# Designing a minibinder for an HTH merR-type domain-containing protein

The target is an HTH merR-type domain-containing protein.

Target sequence: MRLFGVTARALRQYEAEGLIVACRDRFNVRYYDAATRRRIFWIVRLRGAGLPLCAIREALAVEGDNQLAAHAVDKLIPRRAELAEQLAHLDRLLADLSGTAGEIATEQWTSQARSPGALF

Starting binder sequence: GEEEEEEEEEEAEEEFDDYSQMLQIKMDFIPEFAEEGERELKEELRGALQRYVELKEDKDMSEKRYKRKLRRSLRRMEEIVEEYERRLRAR

Structure prediction before any mutation:
């Protein structure tokens, strides 16, 4: 498992999107200061939860970790509901296809229409 | 030519800087995902980060010494991250 897609390319993308800004030390070495590292920590976690960058930008528009956490929760609650619906859909599809696989083994596919109840 | 060599050195330094920041970001996440048996790894992480902070705060260090210590610090961070990622794959 990768650490939530932490790559050099992803960090540069966040810079290009204006979500973070790199600093330069006195010898011109690029680095992220502590505040920016905290923003990256939030960005990576929210991306791992499947939020698009636009939603992440809105969540990060506030100052303070408590207010940021509250805005992140506001985005994550509907995201959780969306995932639950997708999981329910996947479960129904798996059940349907598993029954179809058993019917194929008995060669019932060629002689029967599926009842609508079997698809739901 | 000399201009081409300077451009190659600047690109190599930028790639190294990008890599070093990626390593440090990965290290920020190790405490969140580390399990109980990884206490030694968490202590090594804390030490490596503390040495990095001390390096950034030492304003009397020459550039040559700074970059040498910085590369050593990053090599240590790479070892920590690789060990952690290896343990993740074993789970």
């Amino acid at each position: 498992m990768r650490l939530f897609g932490v790559t050099a390319r992803a960090l540069r993308q966040y810079e290009a999107e204006g979500l973070i800004v790199a600093c330069r030390d006195r010898f011109n070495v690029r680095y992220y200061d502590a505040a920016t590292r905290r923003r990256i920590f939030w960005i990576v976690r929210l991306r791992g939860a499947g939020l698009p960058l636009c939603a992440i930008r809105e969540a990060l528009a506030v100052e303070g970790d408590n207010q940021l956490a509250a805005h992140a929760v506001d985005k994550l609650i509907p995201r959780r509901a969306e995932l639950a619906e997708q999981l329910a859909h996947l479960d129904r599809l798996l059940a349907d296809l598993s029954g179809t696989a058993g019917e194929i083994a008995t060669e019932q596919w060629t002689s029967q229409a599926r009842s609508p109840g079997a698809l739901f | 030519g000399e201009e081409e060599e300077e451009e190659e050195e600047e690109e190599a330094e930028e790639e190294f800087d990008d890599y070093s920041q990626m390593l440090q970001i990965k290290m920020d996440f190790i405490p969140e995902f580390a399990e109980e048996g990884e206490r030694e790894l968490k202590e090594e992480l804390r030490g490596a980060l503390q040495r990095y902070v001390e390096l950034k705060e030492d304003k009397d260090m020459s550039e040559k010494r700074y970059k040498r210590k910085l590369r050593r610090s990053l090599r240590r961070m790479e070892e920590i991250v690789e060990e952690y990622e290896r343990r993740l794959r074993a789970r």

All structures here are computed rather than measured, so read every effect on binding as a prediction.

## Helix 1 and the target's N-terminal segment

On the binder's first helix, K26 rests against target L3 and V6, and F33 against target F4. What does K26R/F33I do?

Prediction: The pair is disfavored by the calculation. The arginine meets target F4 and V6 and hydrogen-bonds to the V6 backbone, while the isoleucine touches target L3. Binder F29 loses target R45. A new hydrogen bond does not guarantee a better design, though neither substitution can be blamed alone.

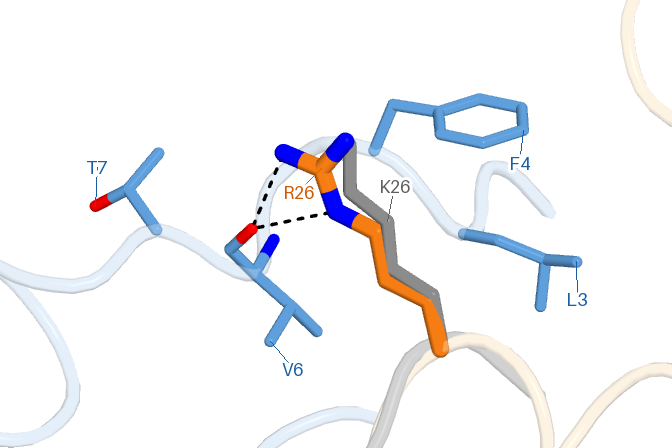
K26R, with the old side chain in gray, the new one in orange, and target L3, F4, V6 and T7 in blue. Only one of the repeated predictions is pictured each time, with dashes for its possible hydrogen bonds; some don't hold up in repeat predictions, and the text doesn't count them.

What if K26M alone removes the charge beside target L3 and V6?

Prediction: This mutant is less likely to bind, by the model. Methionine lies against target M1, R2 and L3, and other binder residues gather around M1, but binder E14 loses salt bridges to target R24 and R30. The extra packing may not repay those losses.

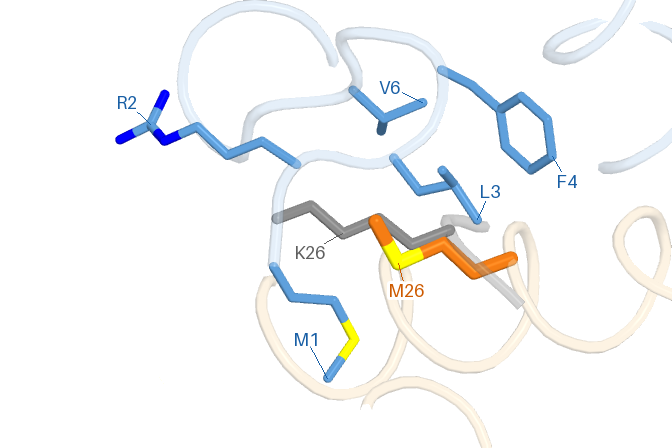
K26M beside target M1, R2, L3, F4 and V6.

Binder M22, a turn earlier, sits against target V6 and T7. How does M22L fare?

Prediction: It is predicted to destabilize the complex. Leucine keeps the same partners, and binder F33 gains target L3, but binder K26 loses target V6. A branched side chain may fit here less easily than flexible methionine.

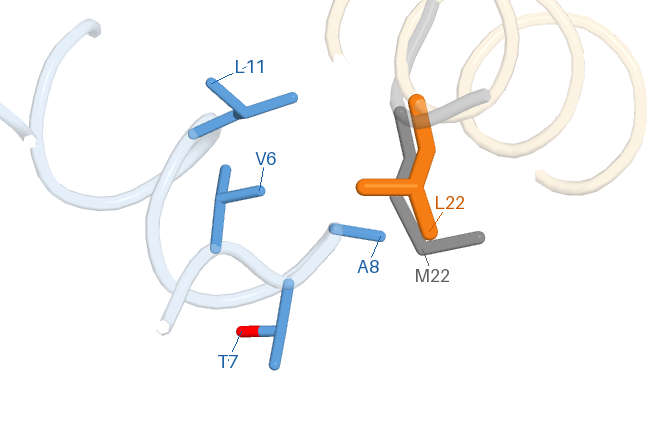
M22L near target V6, T7, A8 and L11.

Binder E63, on helix 3, touches target F27. What happens when M22L/E63V changes both that contact and the one with target V6 and T7?

Prediction: The calculation disfavors the combination, so the starting design remains the parent sequence. Both positions keep their partners, but binder K26 loses target V6 and binder Y84 loses target L3. Placing nonpolar valine beside an aromatic ring does not rescue M22L.

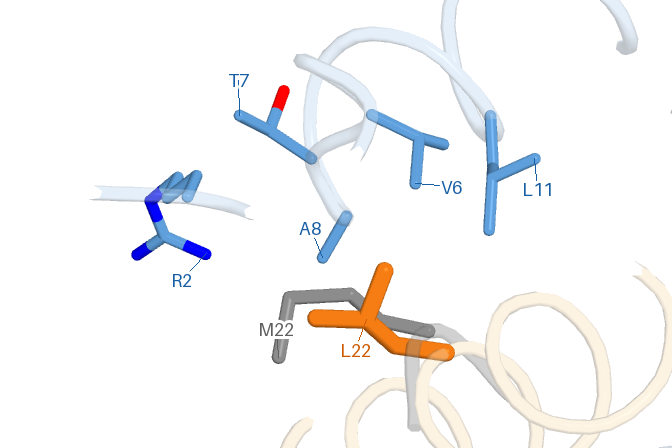
M22L in the double mutant, with target R2, V6, T7, A8 and L11.

## The middle of helix 1 and its flanks

Binder Q24 hydrogen-bonds to target R37. What follows when Q24R puts an arginine there?

Prediction: The substitution is predicted to stabilize the complex, and it enters the parent sequence. The new arginine lies against target R37 despite their like charges. Binder I25 gains target Y32 and binder F29 gains target V6, although binder E14 loses its salt bridges. Arginines can stack their flat ends, which, with the added packing, may outweigh the repulsion.

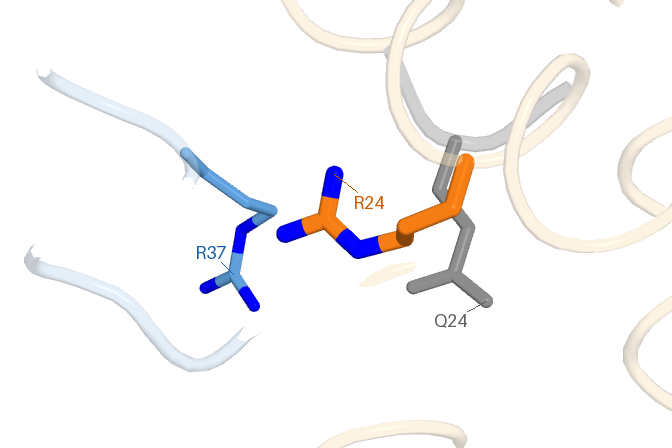
Q24R next to target R37.

In this parent sequence, binder M22 touches target V6 and T7, and binder F33 touches target M1. How do the tyrosines of M22Y/F33Y fare?

Prediction: By the model, binding becomes less likely. Binder Y22 keeps the methionine's partners and Y33 reaches target F4, but binder F29 loses target V6. A bulky ring at position 22 may disturb nearby packing, though the two effects are not separated.

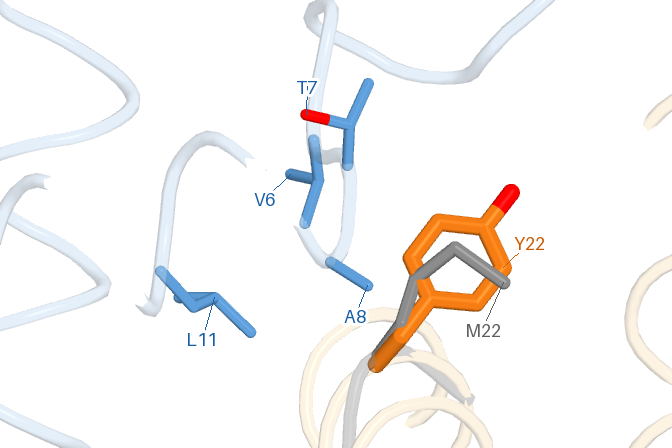
M22Y beside target V6, T7, A8 and L11.

Binder Q21 hydrogen-bonds to the backbone of target R30 and Y32 and leans on target Y31 and Y32. What comes of Q21K/F33Y, which also alters the ring touching target M1?

Prediction: The calculation favors this mutant, and both substitutions join Q24R in the parent sequence. Lysine forms a salt bridge with target E15 and runs along target R30, Y31 and Y32, while tyrosine meets target F4. The bridge plausibly offsets the nearby positive charges of target R12 and R30, but the credit belongs to the pair.

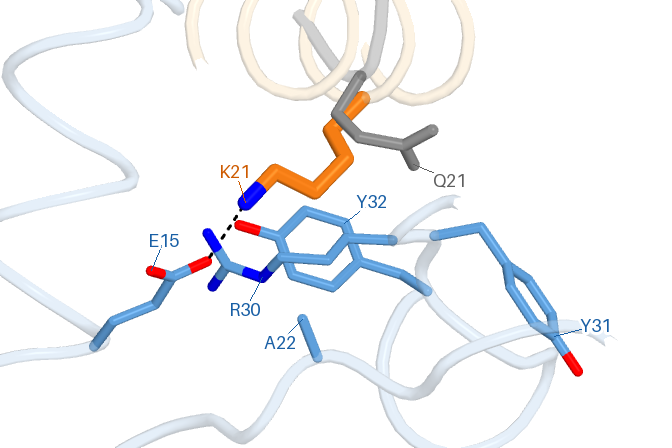
Q21K among target E15, A22, R30, Y31 and Y32.

Binder F16 only grazes target V29, and binder K26 now rests on target V6. What is the effect of F16Y/K26H?

Prediction: This mutant is far less likely to bind, by the model. It has no reliable placement on the target, so contacts cannot explain the result or single out either substitution.

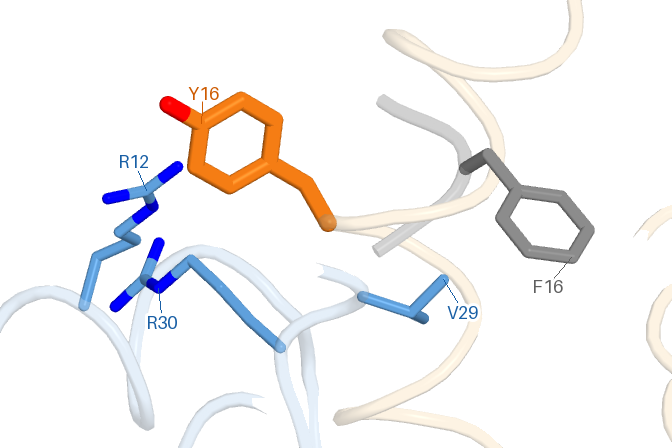
F16Y overlaid on the parent's pose, near target R12, V29 and R30.

Binder S20 has no consistent contact with the target. What does the longer side chain of S20N bring?

Prediction: It is predicted to destabilize the complex. Asparagine hydrogen-bonds to the backbone of target R30, and packing is added elsewhere, but binder Y33 leaves target F4. That loss may matter, though the contacts give no clear explanation.

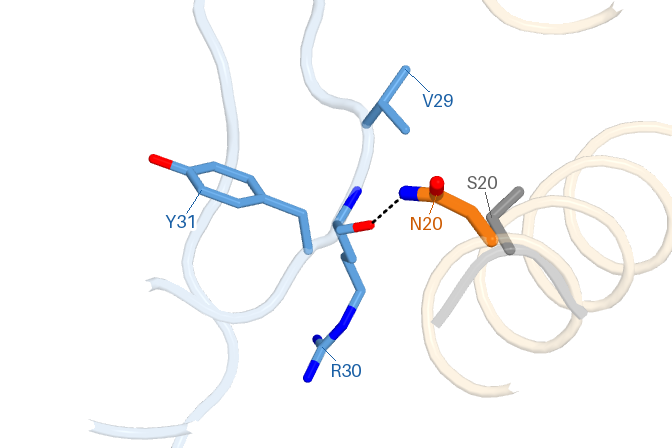
S20N beside target V29, R30 and Y31.

Farther along helix 1, F29 sits among target F4, V6, F41 and V44. How does this hydrophobic patch respond to F29L?

Prediction: Computed stability is essentially unchanged, and the parent sequence keeps F29. Leucine holds target F41 and V44 and touches L3 in place of F4 and V6. Nonpolar bulk seems to matter more here than an aromatic ring.

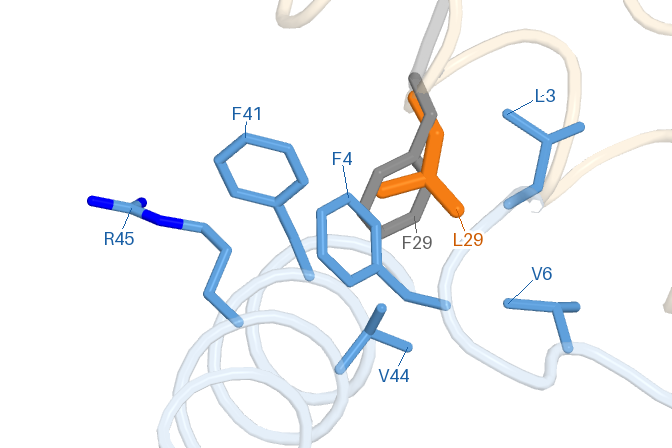
F29L among target L3, F4, V6, F41, V44 and R45.

Binder K21 pairs with target E15 and lies along target R30, Y31 and Y32. What if K21W offers those tyrosines an aromatic neighbor?

Prediction: The calculation strongly disfavors it. Tryptophan touches target L11 and Y32, the salt bridge disappears, and binder Y66 and L70 lose target R26 and V29, respectively. Both lost charge and added bulk probably contribute.

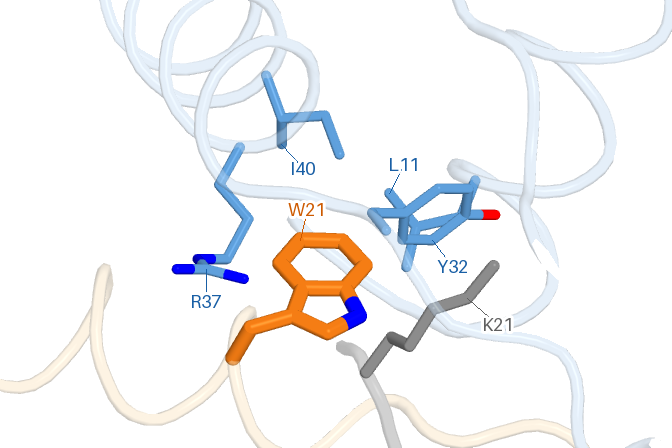
K21W with the parent overlaid on the mutant's pose, near target L11, Y32, R37 and I40.

Binder D17 touches target R30 and hydrogen-bonds to its backbone, while binder K26 contacts target V6. Where does D17Q/K26V lead?

Prediction: A large destabilization of the complex is predicted. Glutamine bonds to the backbone of target N28 instead and touches V29 and R30, while valine meets target L3 and V6. Removing an acid from an arginine-rich neighborhood may be costly, as may valine's poor fit to helices, but neither is tested alone.

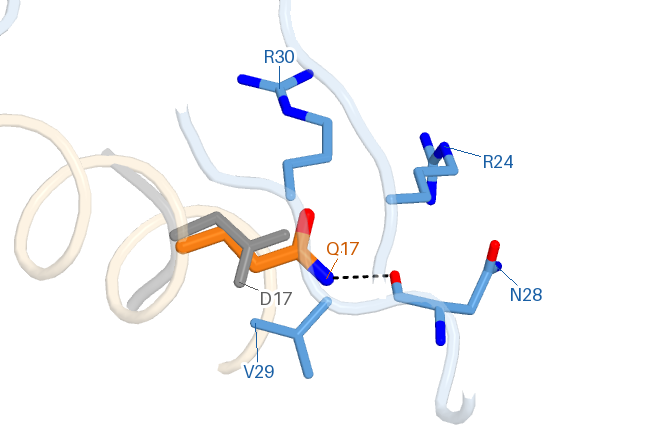
D17Q near target R24, N28, V29 and R30.

## The binder's loop and the rim of the interface

Binder S62, in the loop before helix 3, just brushes target F27. What happens when S62A removes its hydroxyl?

Prediction: Binding becomes much less likely, by the model, which finds no dependable arrangement of the complex. Serine can cap the start of a helix, so a structural role is possible, but there are no contacts to support an explanation.

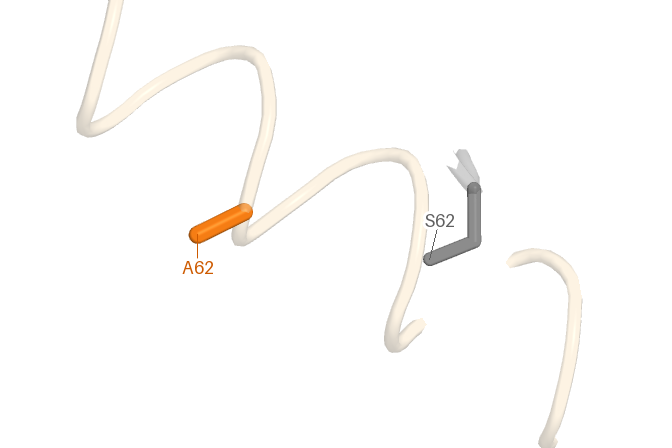
S62A overlaid on the parent's pose, with no target residue close enough to draw.

Binder Y84, on helix 3, now has no lasting target contact, while binder F29 touches target F4, V6, F41 and V44. What does F29L/Y84F do?

Prediction: The calculation shows no real preference, and the parent sequence stays. Leucine contacts target F4, F41 and V44, and phenylalanine reaches target L3 and F4. As with F29L alone, the patch appears to accept different nonpolar arrangements.

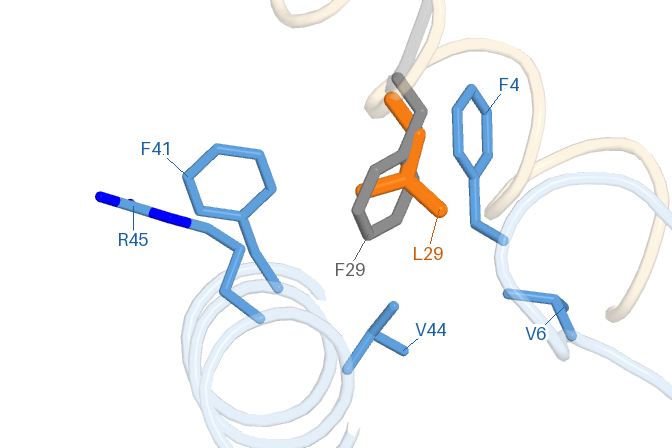
F29L in the double mutant, with target F4, V6, F41, V44 and R45.

Binder E32, late in helix 1, lies against target F41. What follows when E32D keeps the charge but shortens the side chain?

Prediction: The substitution is predicted to destabilize the complex greatly. Aspartate makes no sustained target contact, and binder Y33 and L70 lose target F4 and V29, respectively. Glutamate's extra methylene probably supplies the reach to the ring, and glutamate also suits a helix better.

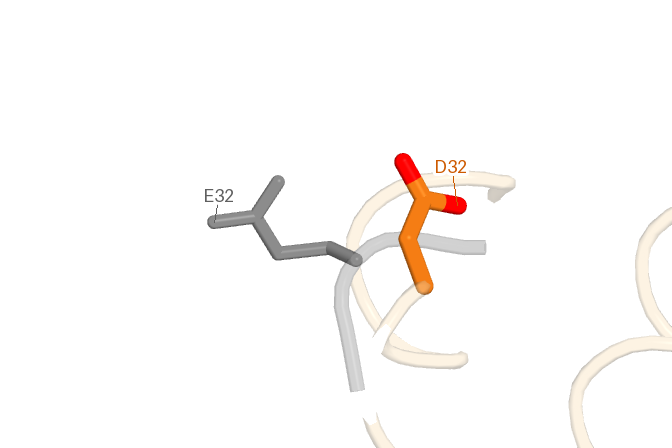
E32D with the parent overlaid on the mutant's pose and no target residue close enough to draw.

On helix 2, binder Y52 and L55 lightly touch target Y31 and R26, respectively. How does Y52F/L55N fare?

Prediction: It is heavily disfavored by the calculation. Phenylalanine has no persistent target contact, and asparagine still only skims target R26. Binder F29 and Y33 both lose target F4, and binder Y66 loses target R26. These wider changes suggest that one or both original residues help position the helices.

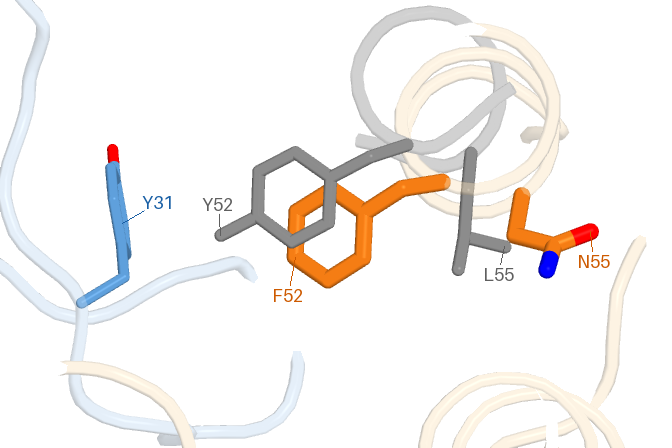
Y52F/L55N with target Y31.

## Charged side chains facing the target's arginines

Binder K21 bridges to target E15 and lines target R30, Y31 and Y32, close to the positive charges of R12 and R30. What is the balance when K21A trims it away?

Prediction: The model makes this mutant less likely to bind. Alanine keeps only target Y32, although binder D17 and D18 gain salt bridges to target R24 and R30, respectively. Together with K21W, this suggests that lysine's slender reach and charged tip are worth the nearby repulsion.

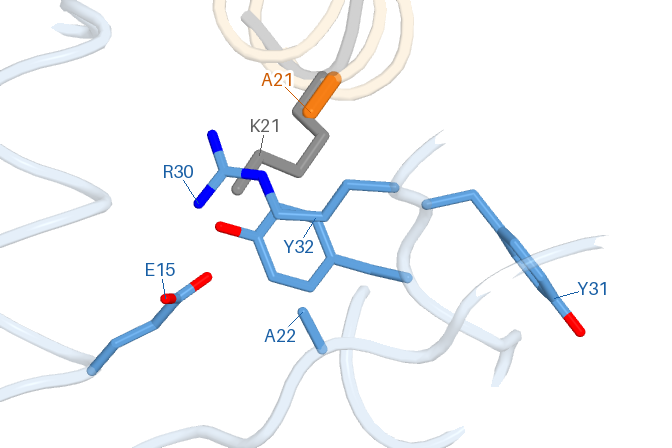
K21A among target E15, A22, R30, Y31 and Y32.

Binder R24 rests against the similarly charged target R37. What does restoring glutamine with R24Q do, now that Q21K/F33Y is present?

Prediction: The reversal is predicted to destabilize the complex severely. Glutamine finds no steady partner and does not recover its original hydrogen bond. The comparison in both directions suggests that arginine's packing outweighs its charge penalty.

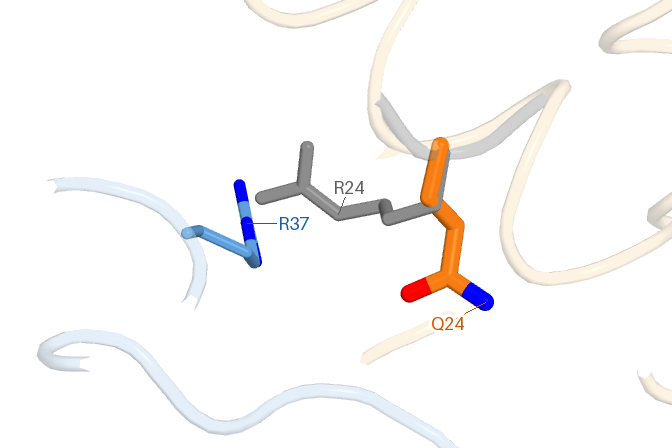
R24Q next to target R37.

Binder K59, in the loop after helix 2, puts its positive charge near target R26. What happens when K59L makes it nonpolar?

Prediction: The calculation disfavors this mutant by a wide margin and cannot place it on the target with confidence. Contacts therefore offer no explanation, though the loop may need a polar residue here.

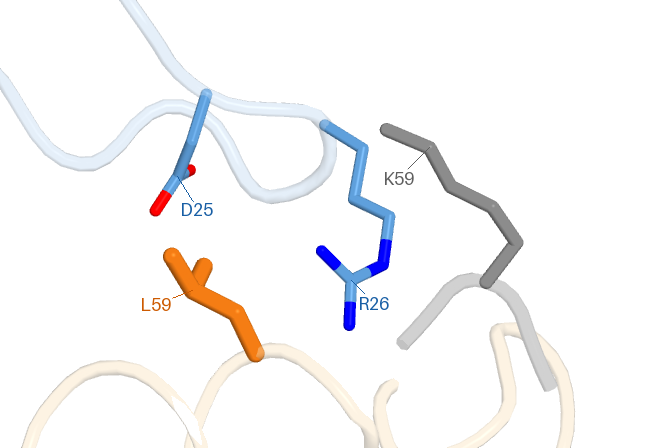
K59L overlaid on the parent's pose, near target D25 and R26.

## The interface as a whole

The best design carries Q21K/Q24R/F33Y. By the model, it is far more likely to bind than the starting design, and its interface is predicted with confidence.

Final binder sequence: GEEEEEEEEEEAEEEFDDYSKMLRIKMDFIPEYAEEGERELKEELRGALQRYVELKEDKDMSEKRYKRKLRRSLRRMEEIVEEYERRLRAR

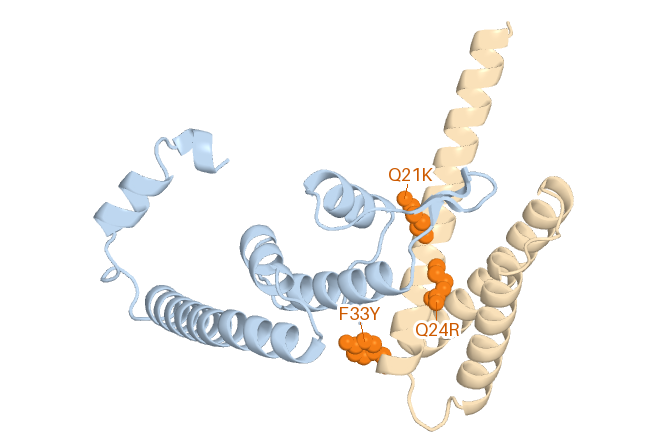
The final complex, with the target in pale blue, the binder in pale orange and the side chains of Q21K/Q24R/F33Y as orange spheres.

The predictions favor a binder whose first helix carries most of the interface. Its nonpolar face places flexible M22 against target V6 and T7, I25 against target V6, Y32, R37 and I40, and either phenylalanine or leucine at position 29 against target F41 and V44. Binder Y33 covers target F4, although its benefit is seen only together with Q21K.

Around that face, long charged side chains are favored: binder K21 reaching target E15, binder R24 alongside target R37, and binder E32 against target F41. Binder D18 and D28 pair with target R12 and R37, and binder D17 holds the backbone of target R30. A second patch, built from binder K56, D58, E63 and Y66, grips target D25, R26 and F27.

The calculations argue against shortening binder positions 21, 24 or 32, putting tryptophan at 21, or putting leucine at 22. Every mutant that replaces binder K26 is disfavored, as are S62A, K59L and Y52F/L55N at lightly contacting positions. For this target, the predictions favor preserving side-chain reach and the binder's loop over removing every like-charge pair or simply adding contacts.